# Side-chain replacements in a minibinder for a bacterial Post-SET domain-containing protein

The target is a Post-SET domain-containing protein from bacteria.

Target sequence: MLYPKEYGDDPWFPQAKDFKVVDKNGIEGKGIFCYKSFKKGELLAKIHGEVTQEITQHTLQIDETNHLLDLYFVGYLLHSCNPNVIVDMKNRTVRALRQIKANSFLYMDYASTEDVLYKQFQCSCGSANCRGWIHGKKEKPNNATKTGES

Starting minibinder sequence: QKKSSSEEDLEKLKYYLSLLAKVYEKVLKKKEETGSVELSDEEYIALYISYVKVRKYSKKVSLKKLSPEQREFLKFFLSQNFKEFMDMIPKKRQ

Computed backbone of the complex, before any changes:
């Protein structure tokens, strides 16, 4: 199991035989590599973590004030504008949005859960529908640079 | 019902503050010796969890119950400079 023993022994917690957190390419950082195939709509795992009121690069939003800190699994989930998983923070589940082939990286759309991102960024997902600049669903983009500033 | 809630929070703050200081010292030594910071998964988890826990429990207790040294460490770890340090290790776009 990817989670520490104090999180419990739920058989639906992510298993090391199915998933691994790995450095993808040194630029995007770590992501989740999936050894197993999944059908569209299939449950990949249930998730758990520490509840905090702070946004970090490893938190996922639960509600207006609470965030789940996960340093073992979904806290490493990469962004894509054409994701292959959806994270349901109400039910604490990860499900396939479409067929996932074995030996693939997992991607979510950060805007599906986050009102405000820890840090907005230029997307490199390469998808045809790529939004370019990634921000949370309730914040303004902050990539605009006013001309004439130093 | 073993200890009061306030007493438990203080003990947790002291514990995580000590852990954060120890892990941070190891990270600094690696940076000084190698010119870069590459953390094992265990080191990264310890650093992040202890940092989050220090921030959590520092809001729940009277800081006057800390030693002068503990208060100085806490001031440093809550600083903007330390937040910026945390942001640079290791890079992950989430």
């Amino acid at each position: 199991m990817l989670y520490p023993k104090e999180y419990g022994d739920d058989p639906w917690f992510p298993q090391a035989k199915d998933f691994k957190v790995v450095d993808k390419n040194g630029i995007e950082g770590k992501g989740i590599f999936c050894y197993k195939s999944f059908k569209k709509g299939e449950l990949l795992a249930k998730i758990h973590g520490e509840v905090t009121q702070e946004i970090t690069q490893h938190t996922l939003q639960i509600d207006e004030t609470n965030h789940l800190l996960d340093l073992y699994f979904v806290g490493y989930l990469l962004h894509s504008c054409n994701p292959n998983v959806i994270v349901d923070m109400k039910n604490r589940t990860v499900r396939a949005l479409r067929q996932i082939k074995a030996n693939s990286f997992l991607y979510m759309d950060y805007a599906s859960t986050e009102d405000v991102l820890y840090k907005q960024f230029q997307c490199s997902c390469g998808s045809a529908n790529c939004r370019g600049w990634i921000h949370g669903k309730k914040e303004k983009p902050n990539n605009a640079t006013k001309t004439g500033e130093s | 019902q073993k200890k009061s809630s306030s007493e438990e929070d203080l003990e947790k703050l002291k514990y995580y503050l000590s852990l954060l200081a120890k892990v941070y010292e190891k990270v600094l030594k690696k940076k000084e010796e190698t010119g870069s910071v590459e953390l094992s998964d265990e080191e990264y988890i310890a650093l992040y969890i202890s940092y989050v826990k220090v921030r959590k429990y520092s809001k729940k207790v009277s800081l006057k119950k800390l030693s002068p040294e503990q208060r100085e460490f806490l001031k440093f770890f809550l600083s903007q400079n330390f937040k910026e340090f945390m942001d640079m290790i290791p890079k992950k776009r989430q």

All structures and outcomes here are computed predictions, and none has been tested experimentally.

## R55K/K92W

What happens with lysine at position 55 in the binder's second helix and tryptophan at 92 in its C-terminal tail?

Result: The candidate ranks far worse than the starting design, which remains the reference, the best design so far. R55 forms a salt bridge with target E54, while K92 lies against target K30 and Y76 and hydrogen-bonds to the G75 backbone. The candidate cannot be placed reliably, leaving the cause unclear.

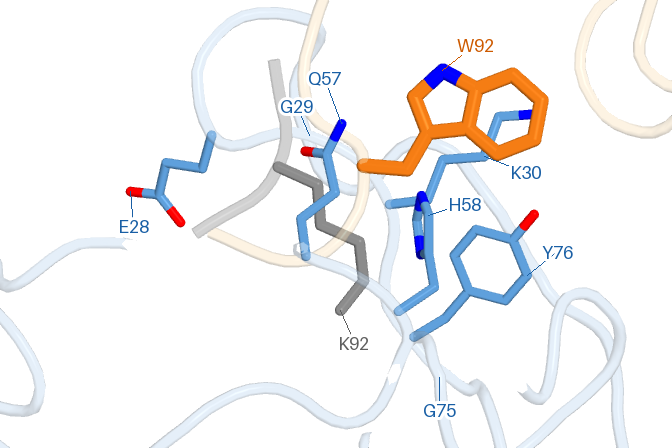
K92W near target K30, G75 and Y76, with the old side chain gray, the new one orange and target residues blue. Here and below, any dashes link polar atoms that lie close in one sampled model; some don't hold up in repeat predictions, and the text doesn't count them.

## P90A/R93Y

How does the tail respond to alanine at 90 and tyrosine at 93?

Result: Predicted binding is reduced. P90 has no lasting target contact, whereas R93 rests on target F121 and hydrogen-bonds through its backbone to E28 and Y110. Position 93 is the likelier suspect, but the candidate's binding mode is uncertain.

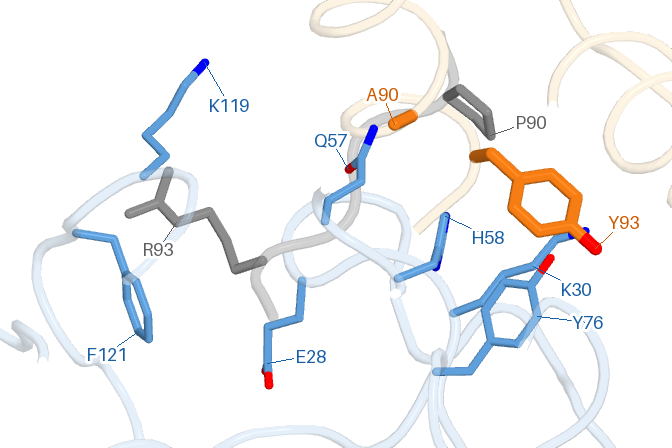
P90A/R93Y overlaid on the reference pose, near target E28 and F121.

## K59R/M86E

What follows from arginine at 59 in the second helix and glutamate at 86 in the fourth?

Result: The candidate ranks far better and becomes the reference. R59 keeps the salt bridge to target E54. Where M86 had no stable contact, E86 hydrogen-bonds to target Q57 and Y118, while binder D87 loses its bond to Y118. Binder Y51 and V52 also gain packing. A carboxylate plausibly suits these hydrogen-bond donors, though neither replacement is tested alone.

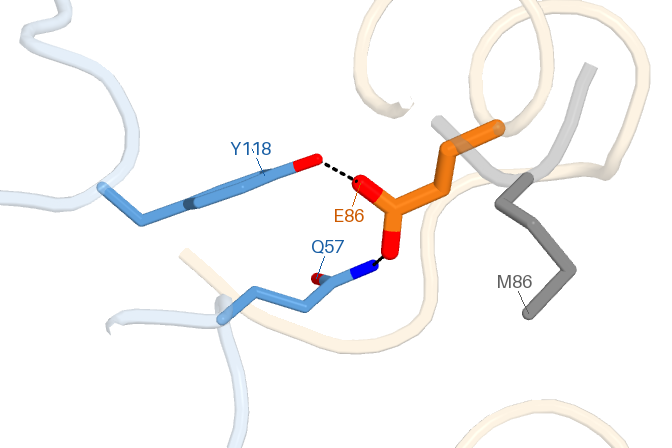
M86E with target Q57 and Y118.

## Y44S

Can a small serine stand in for this second-helix tyrosine?

Result: The replacement is predicted to be very harmful. Y44 hydrogen-bonds to target Q57 and H58 and packs against H58. No dependable pose emerges with serine, which keeps a hydroxyl but probably lacks the necessary reach and surface.

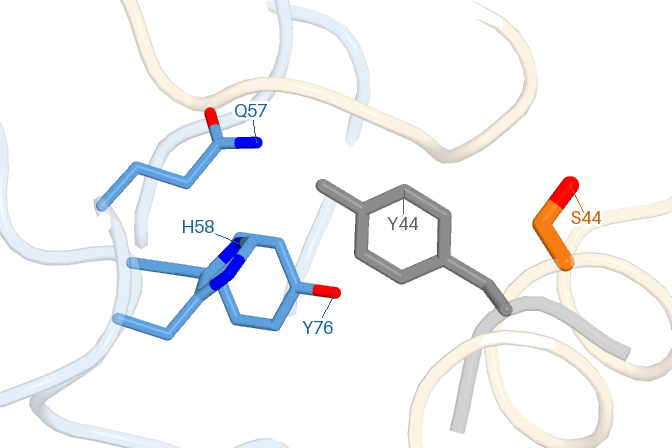
Y44S near target Q57, H58 and Y76.

## R55D/R59E

What if both of these second-helix arginines become acidic?

Result: The candidate underperforms badly in silico. Both arginines pair with target E54, so reversing their charges probably turns attraction into repulsion. That remains an inference, since the new complex is not modelled with confidence.

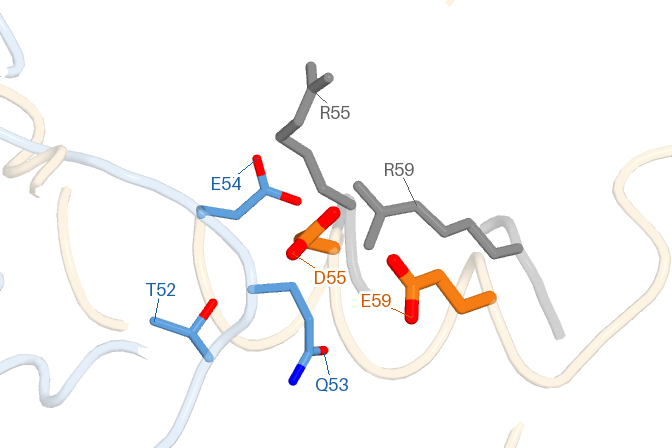
R55D/R59E overlaid on the reference pose, near target T52, Q53 and E54.

## Y51L/R93Y

How do leucine at 51 in the second helix and tyrosine at 93 in the tail fare together?

Result: They make a much poorer predicted binder, with no trustworthy pose. In the reference, Y51 packs against target T56. R93 now hydrogen-bonds to target Y110 and the backbones of Q57, G75 and L77, a network tyrosine is unlikely to reproduce. Either replacement could contribute.

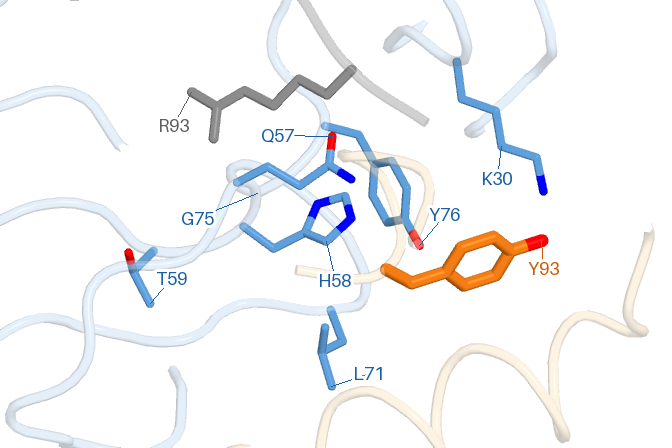
R93Y overlaid on the reference pose, near target Q57, G75 and Y76.

## Y48F/I49L

What do conservative replacements at neighboring second-helix positions do?

Result: The candidate ranks worse. F48 retains the packing against target T56, Q57, H58 and L71 but, lacking a hydroxyl, loses the hydrogen bond to Q57. I49 sits against target L71, whereas L49 only grazes L69 and L71. The hydroxyl, the branching pattern or both may matter.

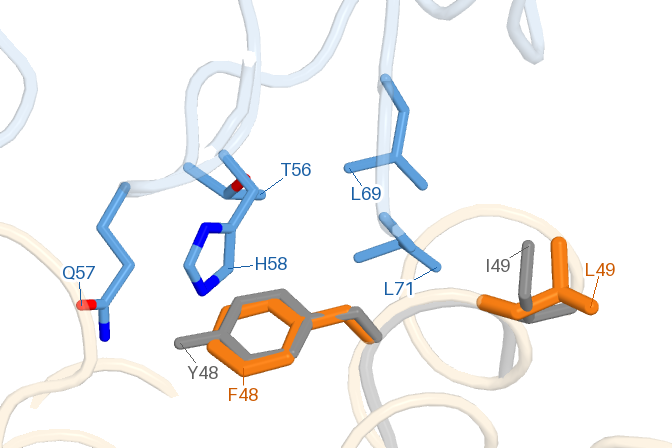
Y48F/I49L with target T56, Q57, H58, L69 and L71.

## R55M

What happens when position 55 carries an uncharged methionine?

Result: Predicted binding is improved, and R55M joins the reference. The salt bridge to target E54 disappears, but M55 still packs against that residue. Binder Y51 gains a hydrogen bond to E54, R59 gains one to target Q53, and Y48 reaches target L69. With R59 supplying the positive charge, a flexible nonpolar neighbor may let the helix settle better.

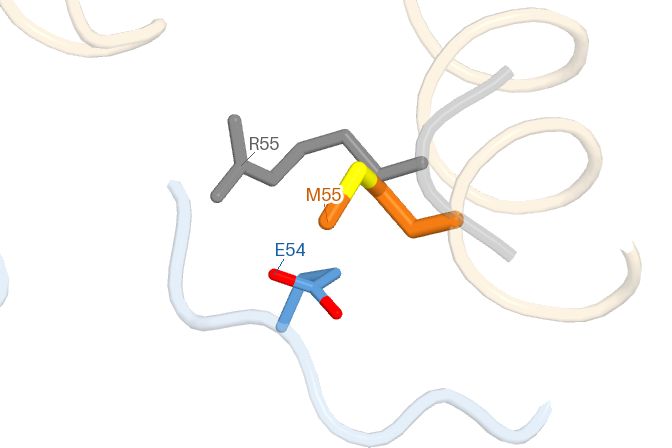
R55M with target E54.

## K53F/F82N

What comes of phenylalanine at 53 in the second helix and asparagine at 82 in the fourth?

Result: Predicted binding is sharply reduced. K53 forms a salt bridge with target E50, and F82 packs against target T56. Losing the charge at one site and the ring at the other could each hurt, but the candidate's placement is too uncertain to say.

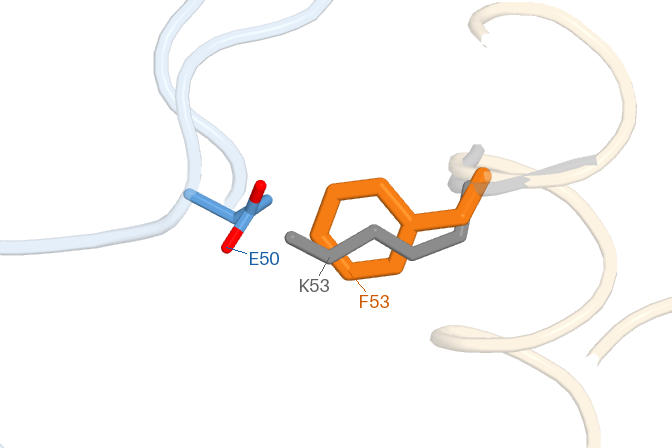
K53F overlaid on the reference pose, near target E50.

## K83R

Does it matter which basic residue occupies this fourth-helix position?

Result: Predicted binding is essentially unchanged, so the reference keeps K83. Lysine only brushes target Y118, and arginine likewise skims I55 and Y118. Preserving the charge at such a marginal contact seems to matter little.

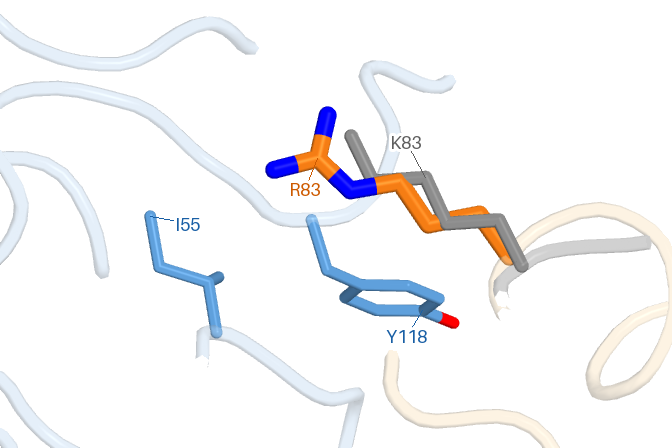
K83R with target I55 and Y118.

## V52M/Q94V

What about methionine at 52 in the second helix and valine at the tail's tip?

Result: The candidate ranks far worse. V52 fits against target T52, E54 and L69, while the longer M52 contacts only L69. Q94 packs on target F121 and makes backbone hydrogen bonds to H79 and Y110, all of which V94 trades for packing on E28. New contacts from binder K92 to target Q57 and G75 apparently do not compensate.

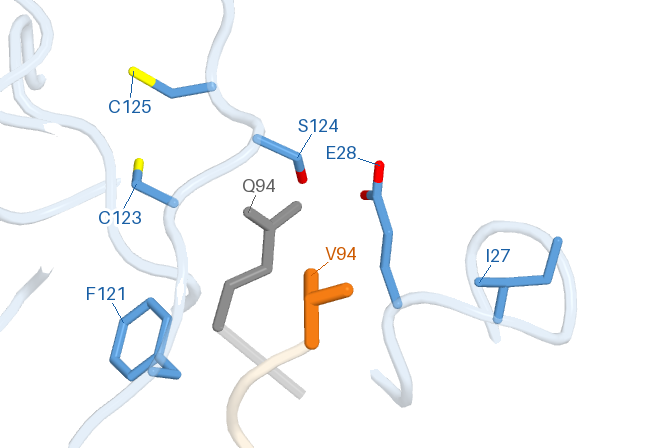
Q94V near target I27, E28 and F121.

## I49H/P90Q

How does the binder take polar residues at 49 in the second helix and 90 in the tail?

Result: The pair is predicted to be strongly harmful. H49 loses isoleucine's contact with target L71, and position 90 holds no steady contact either way. The binder shifts, and the contacts gained with R55M disappear. Histidine may suit the nonpolar L71 poorly, although removing proline could also loosen the tail.

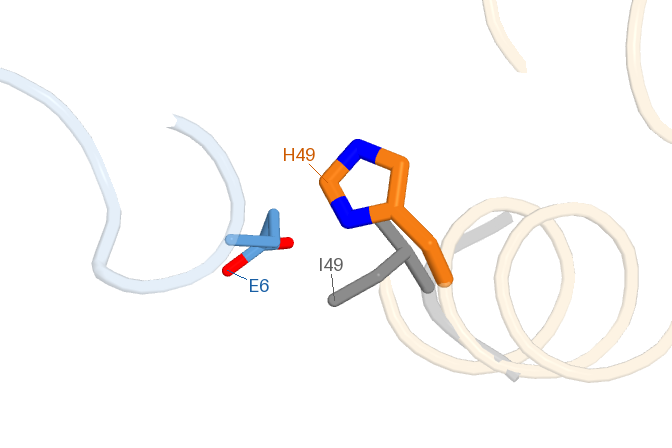
I49H with the old binder overlaid on the new pose, near target E6.

## F85V/K91V

What is the effect of valines at 85 in the fourth helix and 91 in the tail?

Result: The candidate outperforms the reference in silico and takes its place. K91 sits near the like-charged target K119, whereas V91 is neutral and its backbone hydrogen-bonds to target Q57. Binder K92 gains bonds to the target G26 and I27 backbones, and E86 packs on Q57, though R59 loses its bond to Q53. Relieved repulsion is a plausible explanation, but an indirect effect of position 85, which has no stable target contact, cannot be excluded.

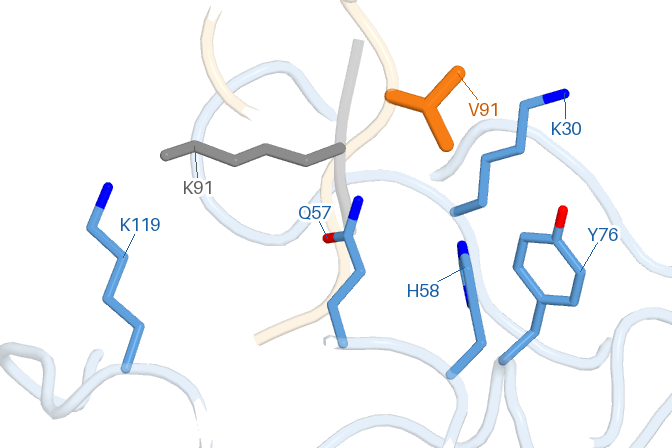
K91V near target Q57 and K119.

## K83I/Q94Y

What happens with isoleucine at 83 in the fourth helix and tyrosine at the tail's tip?

Result: This is a poorer predicted binder. K83 now hydrogen-bonds to the backbone of target Y118, while I83 can only pack against that residue. Y94 stays on target F121 but loses the backbone bonds to E28 and H79, and binder K92 lets go of G26, I27 and E28. Extra packing by binder E86 and R93 seems insufficient to offset these losses.

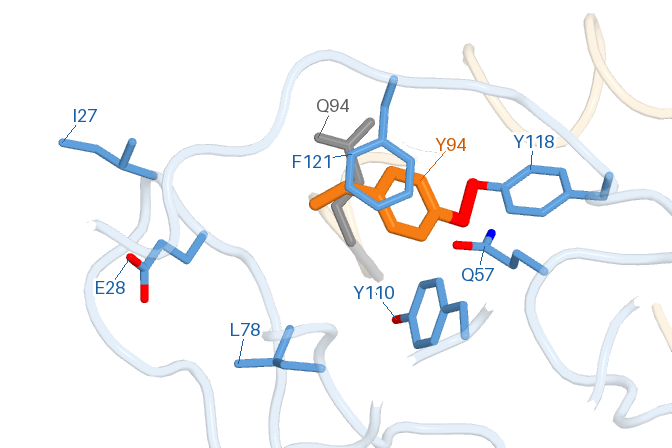
Q94Y near target I27, E28 and F121.

## R93F

Can phenylalanine fill the role of the tail's arginine?

Result: The candidate underperforms in silico. R93 hydrogen-bonds to target Y110 and the backbones of Q57, V74, G75 and L77, and packs against Y76 and its neighbors. F93 merely grazes target E28, and binder Y44, V91 and K92 also lose hydrogen bonds. This lone replacement suggests that the site favors a long hydrogen-bond donor over a ring, consistent with both R93Y candidates.

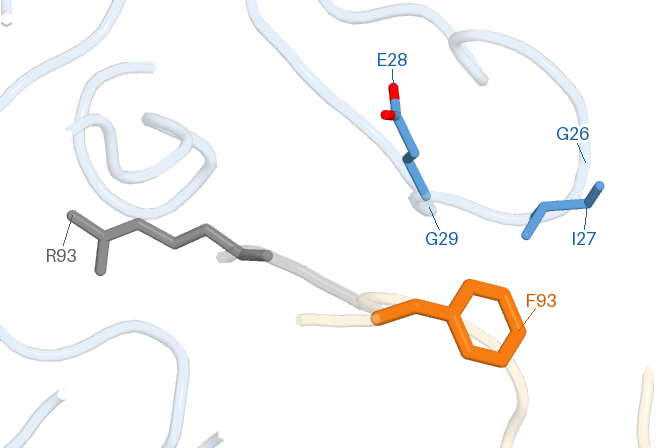
R93F with the old binder overlaid on the new pose, near target G26, I27, E28 and G29.

## Y44F/V52F

How do phenylalanines at these second-helix positions fare?

Result: The candidate ranks far worse and has no convincing pose. F44 lacks the hydroxyl for bonding to target Q57 and H58, and F52 may be too bulky for valine's place against target T52, E54 and L69. Their separate effects are unknown.

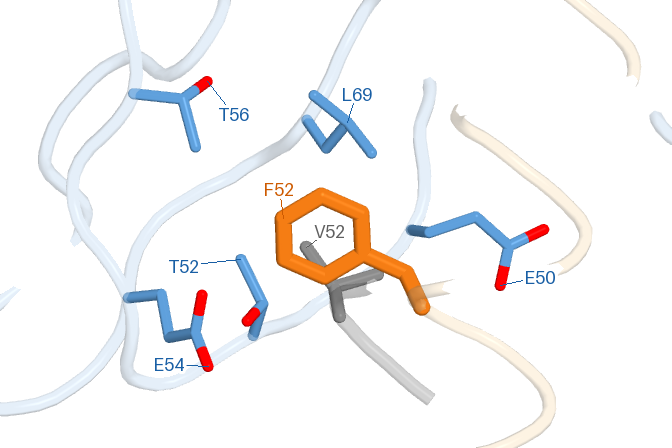
V52F near target T52, E54 and L69.

## What this target wants from a binder

The best design carries R55M/K59R/F85V/M86E/K91V. It ranks far better than the start, and its interface is predicted with confidence.

Final sequence: QKKSSSEEDLEKLKYYLSLLAKVYEKVLKKKEETGSVELSDEEYIALYISYVKVMKYSRKVSLKKLSPEQREFLKFFLSQNFKEVEDMIPVKRQ

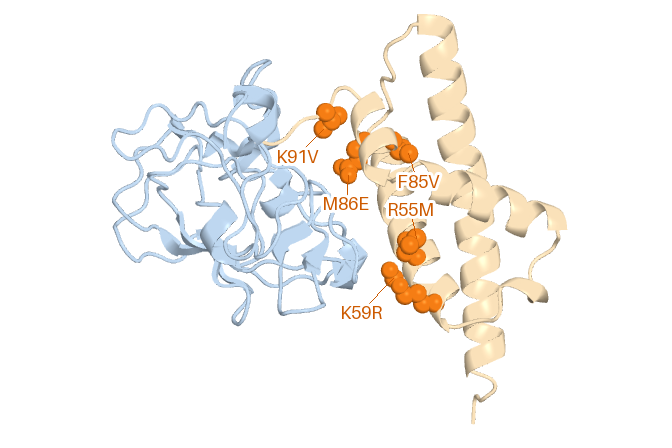
The final complex, with the target pale blue, the binder pale orange and side chains that differ from the start as orange spheres.

Along the binder's second helix, the predictions favor tyrosines at 44 and 48, offering rings and hydroxyls to target Q57 and H58. Compact branched residues, I49 and V52, suit target L71 and L69. Basic K53 and R59 meet target E50 and E54, with Y51 and the uncharged M55 also resting against E54.

In the fourth helix, the favored design places F82 against target T56, E86 against Q57 and Y118, and K83 at the Y118 backbone. In the tail, the predictions favor a neutral residue at 91 and arginine at 93 to bond with the target backbone around G75, flanked by the backbone bonds of K92 and Q94.

They disfavor serine at 44 and aromatic rings at 93. Less certainly, because these replacements come in pairs, they also argue against acids facing target E54, a polar residue at 49, extra bulk at 52 and loss of the tyrosine hydroxyls.